# Point mutations in a minibinder against an Echinicola response regulator

The target was a response regulator from Echinicola.

Target sequence: MSKVVILEKDFDLADNIKEILSYKNYEVCSIGSGINSKALVNRFSPSFVILGTRLNGGKDGIETARDIRKDYSCPLLFLSTNENSESIRKLIKRIPNSFILQKPFSIKSLHLAVDQVLSPKQ

Starting minibinder: MKVTLEEYLKMSSKARARFINELMAQGKATDEQRLQINLLASQLKDPSYSKEQREQIKKSLSELLKEVQ

Predicted structure:
């Protein structure tokens, strides 16, 4: 059974994503803060992590992703809200095994992004 | 008696859920359509979107609401 961690401060969005992925039999755990994210990833052992670029507790999604990457290689799927911010996209591109899903997104684009994240490299 | 986007957005979370669940009970909405409506509605709350992005979300949500009514 595939496991997913969601790091997203918008709990309604996180709950919606959780319900969509649970429909596909993922086991999902979510938190709104980057502070405890590495401990959660360690305990939950997710197949991939979905994370917002802004999180609670003063640590943003980019910083959180860098911390996770220090110890874990699992795919990271960023939810990005700023289409005009090339600096954010450049920062994400420098984090290995990371992907971007542009907000606003549909269920279809969420599933396509998840499929991409979990695909074997071709 | 169709509910407009503006009327839908004025509803509480409980009222929105009841509205969509009623449409599903009538066979007018699928579970997938419910999930998609909820996903778009939750994204509309993010203040970081441009005016153009917000209008696109509203347009997509309005179209979904028309489909299920």
């Amino acid at each position: 059974m595939s496991k997913v961690v969601i790091l997203e401060k918008d709990f309604d969005l996180a709950d919606n994503i959780k319900e969509i992925l649970s429909y596909k039999n993922y086991e999902v755990c979510s938190i709104g803060s980057g502070i405890n994210s590495k401990a959660l990833v360690n305990r939950f052992s997710p197949s991939f992590v979905i994370l917002g670029t802004r999180l609670n507790g003063g640590k943003d999604g980019i910083e959180t992703a860098r911390d996770i990457r220090k110890d874990y290689s699992c795919p990271l799927l960023f939810l990005s809200t700023n289409e005009n911010s090339e600096s954010i996209r450049k920062l994400i591109k420098r984090i290995p095994n990371s992907f971007i899903l542009q907000k606003p997104f549909s269920i279809k684009s969420l599933h396509l992004a998840v499929d991409q994240v979990l695909s074997p490299k071709q | 008696m169709k509910v407009t986007l503006e009327e839908y957005l004025k509803m509480s979370s409980k009222a929105r859920a009841r509205f969509i669940n009623e449409l599903m009970a009538q066979g007018k909405a699928t579970d997938e359509q419910r999930l998609q409506i909820n996903l778009l509605a939750s994204q509309l709350k993010d203040p970081s979107y441009s005016k153009e992005q917000r209008e696109q979300i509203k347009k997509s949500l309005s179209e979904l609401l028309k489909e299920v009514q």

All structures were computed rather than measured, so every effect on binding is a prediction.

## 1. p.Asp31Ser/p.Leu35Asp

Swapped into the starting design, p.Asp31Ser/p.Leu35Asp severely impaired predicted binding and was dropped. Both binder positions, in helix 3, had rested against target Tyr23, with Leu35 also covering target Glu19 and Ile20. Ser31 made no lasting contact, while Asp35 kept Ile20 but brought a negative charge close to Glu19. Repulsion and the uncovered tyrosine were plausible causes, although the two mutations were not separated.

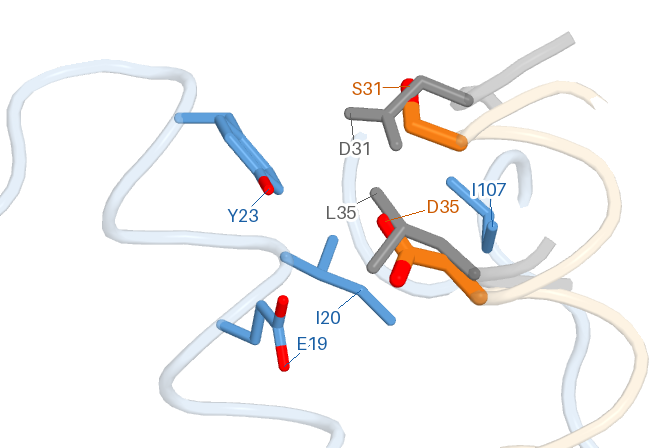
The p.Asp31Ser/p.Leu35Asp sites, with old side chains in gray, new ones in orange, and target Glu19, Ile20, Tyr23 and Ile107 in blue. Each close-up shows one of several predicted models, with close polar atoms joined by dashes; some don't hold up in repeat predictions, and the text doesn't count them.

## 2. p.Gln43Asn

Relative to the starting design, p.Gln43Asn was predicted to disfavor complex formation and was not kept. From helix 3, binder Gln43 had lain against target Leu13, Pro104 and Phe105 and hydrogen-bonded to the Phe105 backbone. Asparagine only grazed these residues, and binder Leu39 also lost touch with target Ile107. With one methylene fewer, the same amide apparently fell short of the backbone.

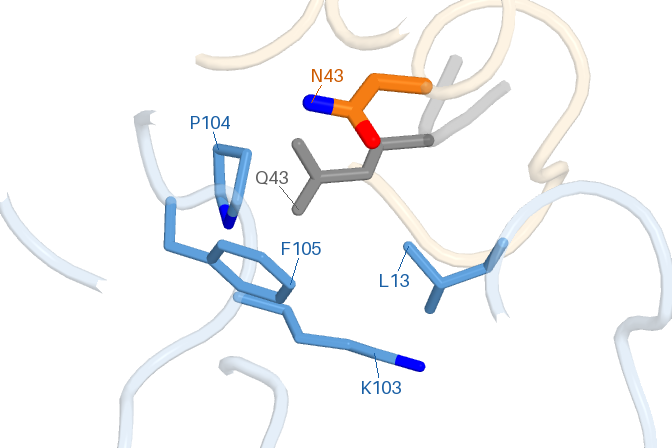
The p.Gln43Asn site with target Leu13, Lys103, Pro104 and Phe105.

## 3. p.Ala17Val/p.Ser48Trp

Binding was computed for p.Ala17Val/p.Ser48Trp, which helped, and this mutant became the working design. Binder position 17, in helix 2, had no persistent target contact before or after. In the binder loop, Ser48 had only brushed target Arg54 and Thr81, whereas tryptophan settled against Arg54. Binder Ser13 also gained a hydrogen bond to target Asp12. An aromatic ring suits an arginine neighbor, but the gain could not be assigned to either mutation alone.

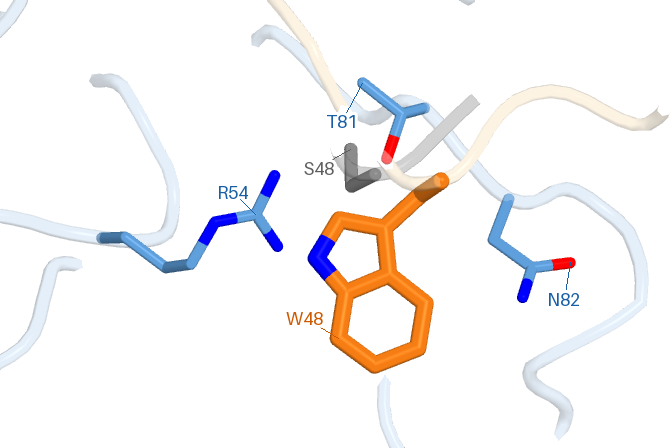
The p.Ser48Trp site with target Arg54, Thr81 and Asn82.

## 4. p.Ala41Lys

The p.Ala41Lys mutant was predicted to bind about as strongly as the working design, which stayed in place. Neither side chain at this helix 3 position engaged the target, probably explaining why the added charge mattered little. Elsewhere, binder Tyr49 gained contact with target Thr81, and binder Ser13 lost its hydrogen bond.

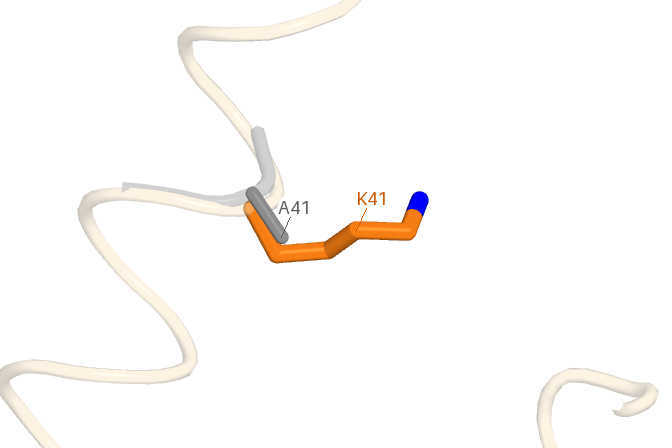
The p.Ala41Lys site, with no target residue near enough to be drawn.

## 5. p.Glu32Ile

Introduced into the working design, p.Glu32Ile did not appreciably alter predicted binding and was left out. Glutamate and isoleucine both merely skimmed target Ile107 from helix 3. The position seemed too peripheral for a hydrophobic side chain to bury useful surface.

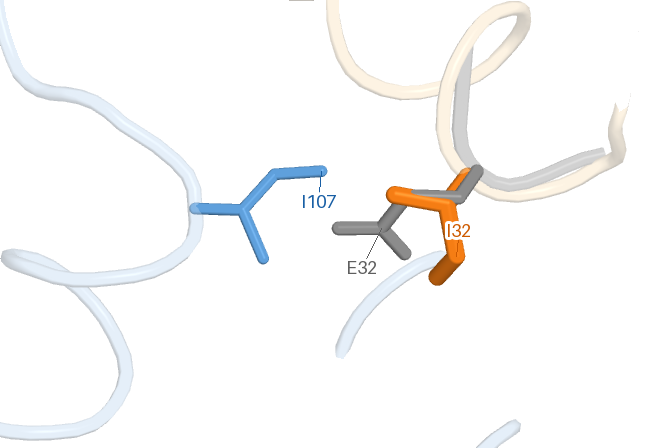
The p.Glu32Ile site with target Ile107.

## 6. p.Gln36Asp

Compared with the working design, p.Gln36Asp disfavored the modelled complex and was discarded. Binder Gln36, in helix 3, had leaned on target Ile107, and aspartate kept that contact while adding a hydrogen bond to its backbone. Binder Glu32 and Gln53 gained contacts with target Ile107 and Pro104, respectively. However, the hydrogen bonds from binder Ser13 to target Asp12 and from binder Asp31 to target Tyr23 disappeared. The shorter side chain may have gained its local bond at the expense of the wider fit.

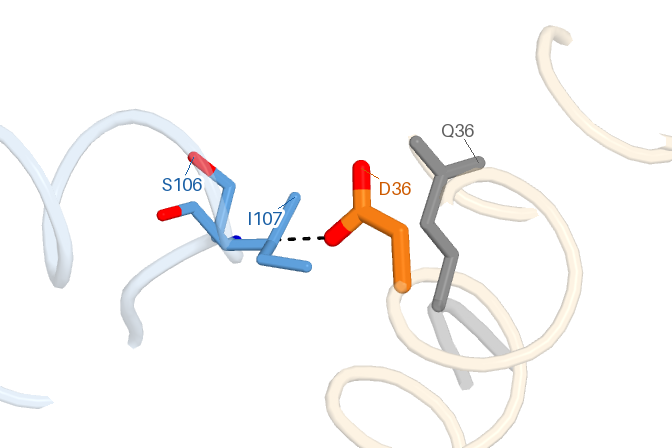
The p.Gln36Asp site with target Ser106 and Ile107.

## 7. p.Leu35Arg

Binding was modelled for p.Leu35Arg, which neither helped nor hurt, so leucine stayed. Arginine gave up target Ile20 but still lay along Glu19 and Tyr23, presumably using its long aliphatic stem in place of leucine. This suggested that covering Tyr23 and avoiding a negative charge mattered more here than reaching Ile20.

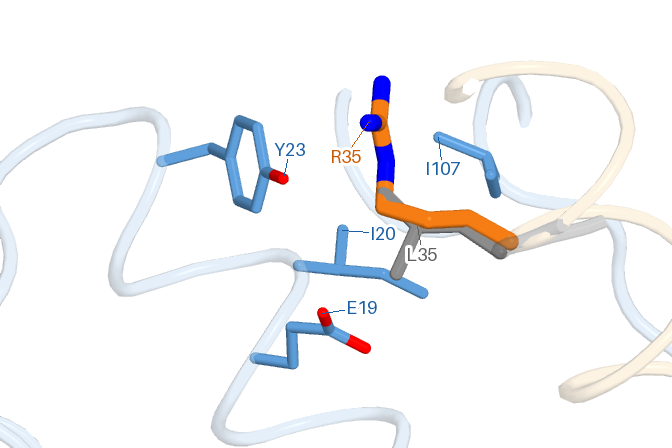
The p.Leu35Arg site with target Glu19, Ile20, Tyr23 and Ile107.

## 8. p.Arg34Ser/p.Lys45Asn

The p.Arg34Ser/p.Lys45Asn mutant was expected to bind about as well as the working design and was not adopted. In binder helix 3, Ser34 lost the arginine's salt bridge to target Glu19. In the loop, Lys45 had paired with target Asp10 and Asp12, whereas asparagine touched and hydrogen-bonded to Asp10 alone. These salt bridges seemed dispensable, as often happens where water competes for the charges.

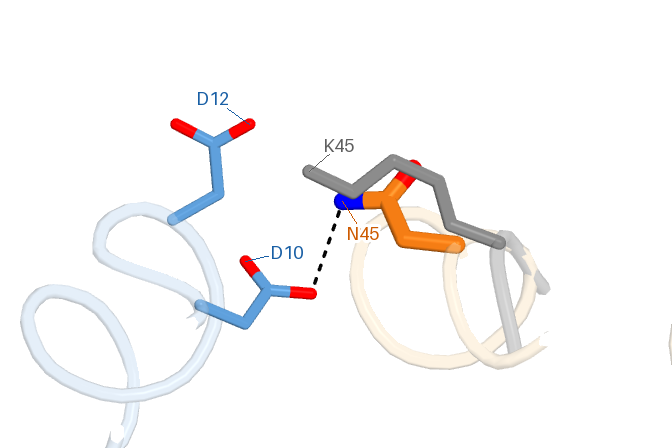
The p.Lys45Asn site with target Asp10 and Asp12.

## 9. p.Lys45Glu

Placed in the working design, p.Lys45Glu left predicted binding essentially unchanged and was not retained. Glutamate lost the salt bridges to target Asp10 and Asp12 and found no stable partner, while binder Tyr49 picked up target Thr81. Tolerance of a full charge reversal suggested again that the lysine offered little net benefit.

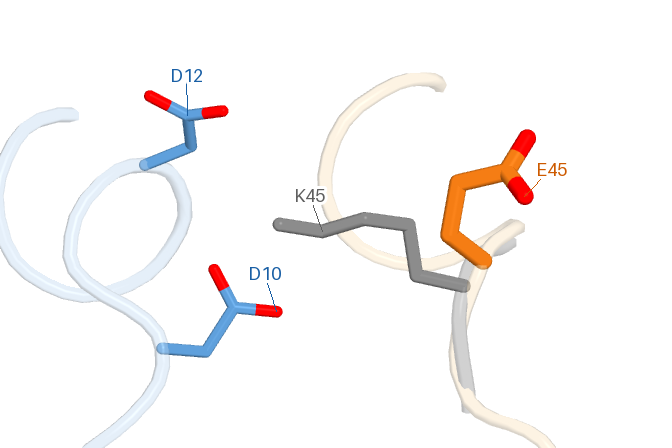
The p.Lys45Glu site with target Asp10 and Asp12.

## 10. p.Glu32Leu

Relative to the working design, p.Glu32Leu seemed to leave computed complex formation unaffected, and glutamate remained. Like glutamate and isoleucine, leucine scarcely reached target Ile107, so a differently branched hydrophobic side chain apparently offered nothing more.

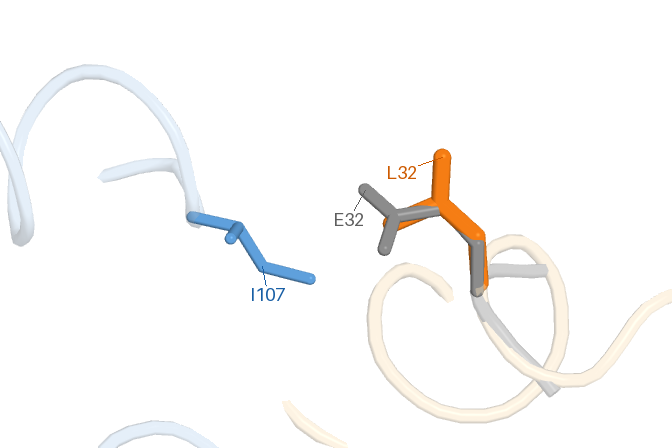
The p.Glu32Leu site with target Ile107.

## 11. p.Gln43Glu/p.Trp48Gly

The pair p.Gln43Glu/p.Trp48Gly hurt predicted binding badly and was rejected. Binder Glu43 held only target Pro104, losing Leu13, Phe105 and the backbone hydrogen bond. Binder Gly48 left target Arg54 and just brushed Thr81 and Glu83. Binder Ser13 and Leu39 also lost target Asp12 and Ile20, respectively. A carboxylate cannot donate a hydrogen bond as an amide does, and glycine can loosen a loop, so either mutation could have contributed.

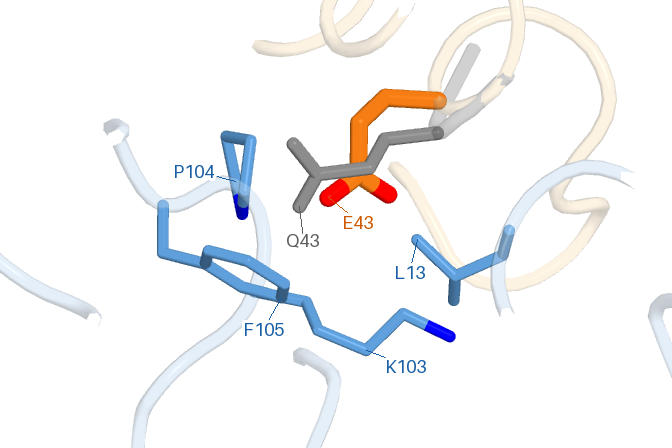
The p.Gln43Glu site with target Leu13, Lys103, Pro104 and Phe105.

## 12. p.Trp48Asp

The p.Trp48Asp mutant was predicted to bind more strongly than the working design and replaced it. Where tryptophan had rested against target Arg54, aspartate formed a salt bridge, and both it and binder Tyr49 now sat against target Thr81. A small, complementary charge appeared to suit this polar patch better than a bulky ring.

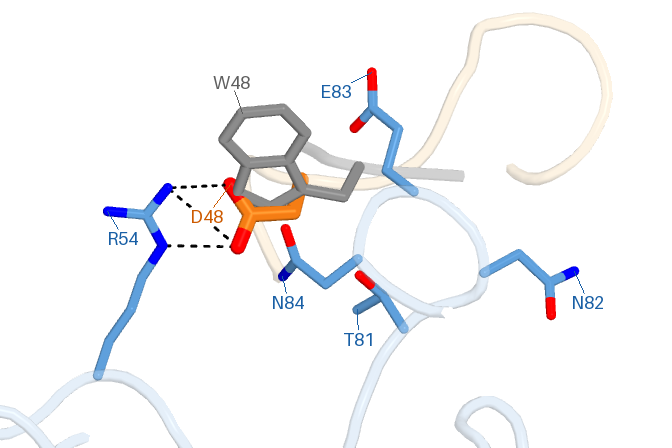
The p.Trp48Asp site with target Arg54, Thr81, Asn82, Glu83 and Asn84.

## 13. p.Lys45Trp

Swapped into the working design, p.Lys45Trp boosted predicted binding and was carried forward. The loop lost its salt bridges to target Asp10 and Asp12, and tryptophan made no consistent contact in return. The contacts did not explain the gain. Simply removing lysine was an unlikely cause, since asparagine and glutamate had brought no benefit earlier.

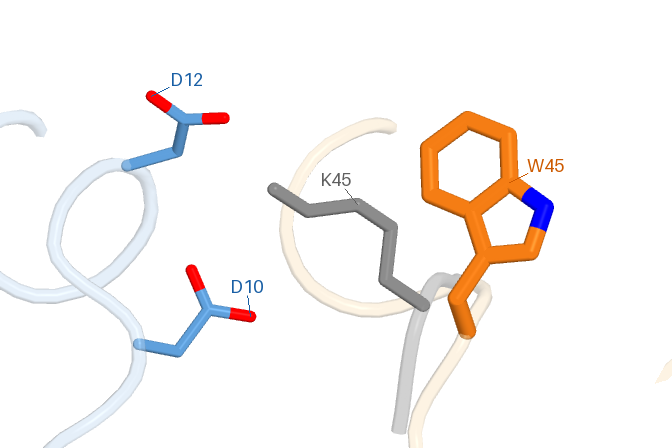
The p.Lys45Trp site with target Asp10 and Asp12.

## 14. p.Leu39Asp/p.Gln53His

Against the working design, p.Leu39Asp/p.Gln53His was predicted to strongly disfavor complex formation and was dropped. The mutant could not be placed reliably on the target, so its contacts were unknown. Binder Leu39, in helix 3, had nestled among target Ile20, Phe105, Ser106 and Ile107, whereas Gln53, in helix 4, had only grazed target Asn82 and Glu83. A charge in that largely hydrophobic patch was the likelier cause, though it was not tested alone.

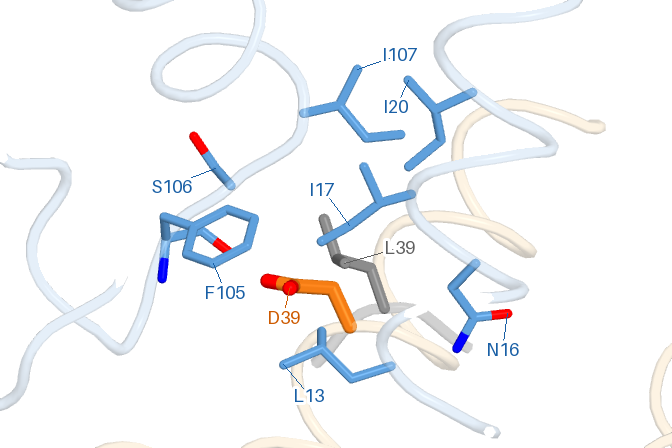
The p.Leu39Asp site, with the mutant overlaid on the earlier design's pose, among target Leu13, Asn16, Ile17, Ile20, Phe105, Ser106 and Ile107.

## 15. p.Ser42Lys

Binding was computed for p.Ser42Lys, which hurt it greatly, so serine stayed. Binder Ser42, in helix 3, had fitted against target Asp12 and Leu13 and hydrogen-bonded to Asn16. Lysine kept the packing but exchanged that bond for a salt bridge to target Asp10. Binder Gln36 gained a hydrogen bond to the target Ile107 backbone, while binder Ser13 and Gln43 lost target Asp12 and Leu13, respectively. The long side chain probably disturbed a snug fit.

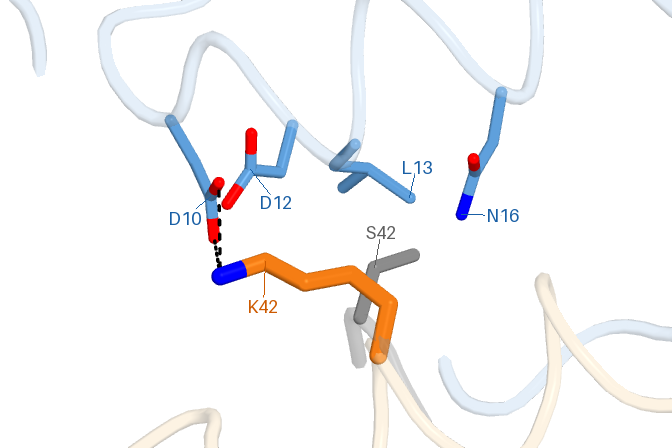
The p.Ser42Lys site with target Asp10, Asp12, Leu13 and Asn16.

## 16. p.Asp46Ile

The p.Asp46Ile mutant was expected to bind far less strongly than the working design and was set aside. In the binder loop, Asp46 had formed a salt bridge with target Lys103, which isoleucine could only lean against. Binder Ser42 also lost target Leu13. Unlike those from binder positions 34 and 45, this charge pair appeared important.

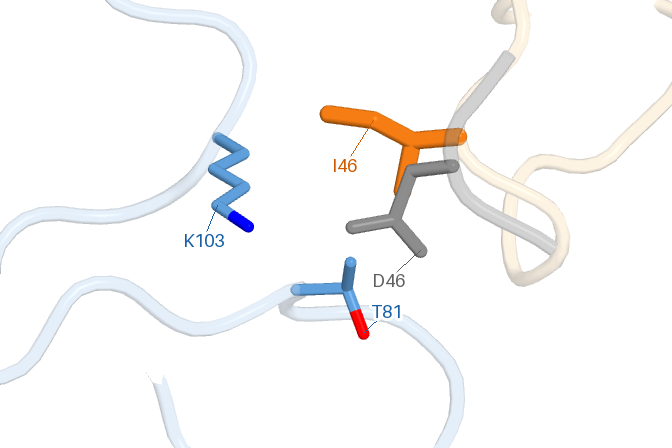
The p.Asp46Ile site with target Thr81 and Lys103.

## 17. p.Ser50Tyr

Introduced into the working design, p.Ser50Tyr impaired predicted binding and was not kept. Ser50, in the binder loop, had sat against target Glu83, whereas tyrosine only skimmed Glu83 and Asn84. The ring may have been too large to take the serine's place.

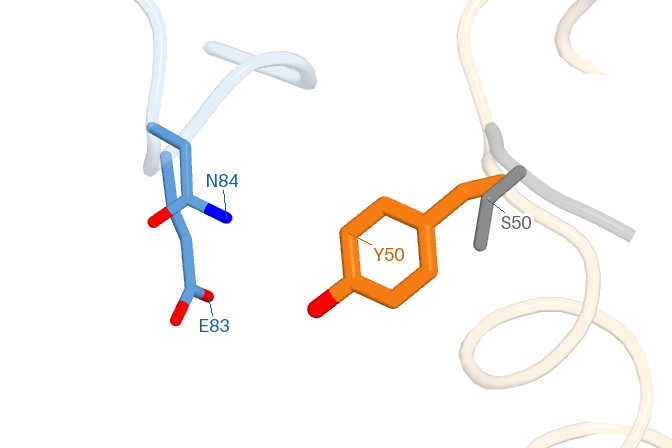
The p.Ser50Tyr site with target Glu83 and Asn84.

## What the predictions favored

The best design was mutant 13, which carried p.Ala17Val/p.Lys45Trp/p.Ser48Asp relative to the start and was predicted to bind far better.

Final sequence: MKVTLEEYLKMSSKARVRFINELMAQGKATDEQRLQINLLASQLWDPDYSKEQREQIKKSLSELLKEVQ

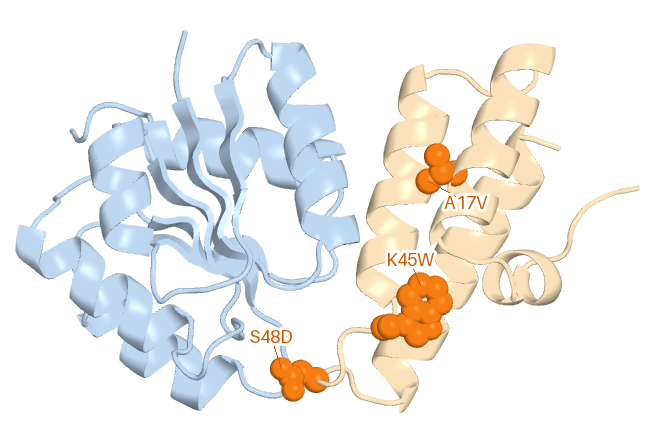
The final complex, with the target in pale blue, the binder in pale orange and the side chains that differ from the start as orange spheres.

The predictions favored a closely fitted helix 3. Binder Leu39 supplied a hydrophobic side chain for target Ile20, Phe105 and Ile107, and position 35 covered target Tyr23 with either leucine or arginine. A small, polar Ser42 suited target Asn16, and Gln43 provided an amide long enough to reach the target Phe105 backbone. In the following loop, the models preferred acidic side chains, with binder Asp46 facing target Lys103 and binder Asp48 facing target Arg54. Tryptophan was favored at binder position 45 for no evident reason, and the contribution of Val17 was never isolated.

Binder positions 32, 34 and 41 tolerated the substitutions tried. The predictions argued against shortening Gln43, putting aspartate at 36, adding bulk at 42 or 50, or making 46 hydrophobic. Acidic residues at 35, 39 and 43 also looked unfavorable, although that evidence came only from double mutants.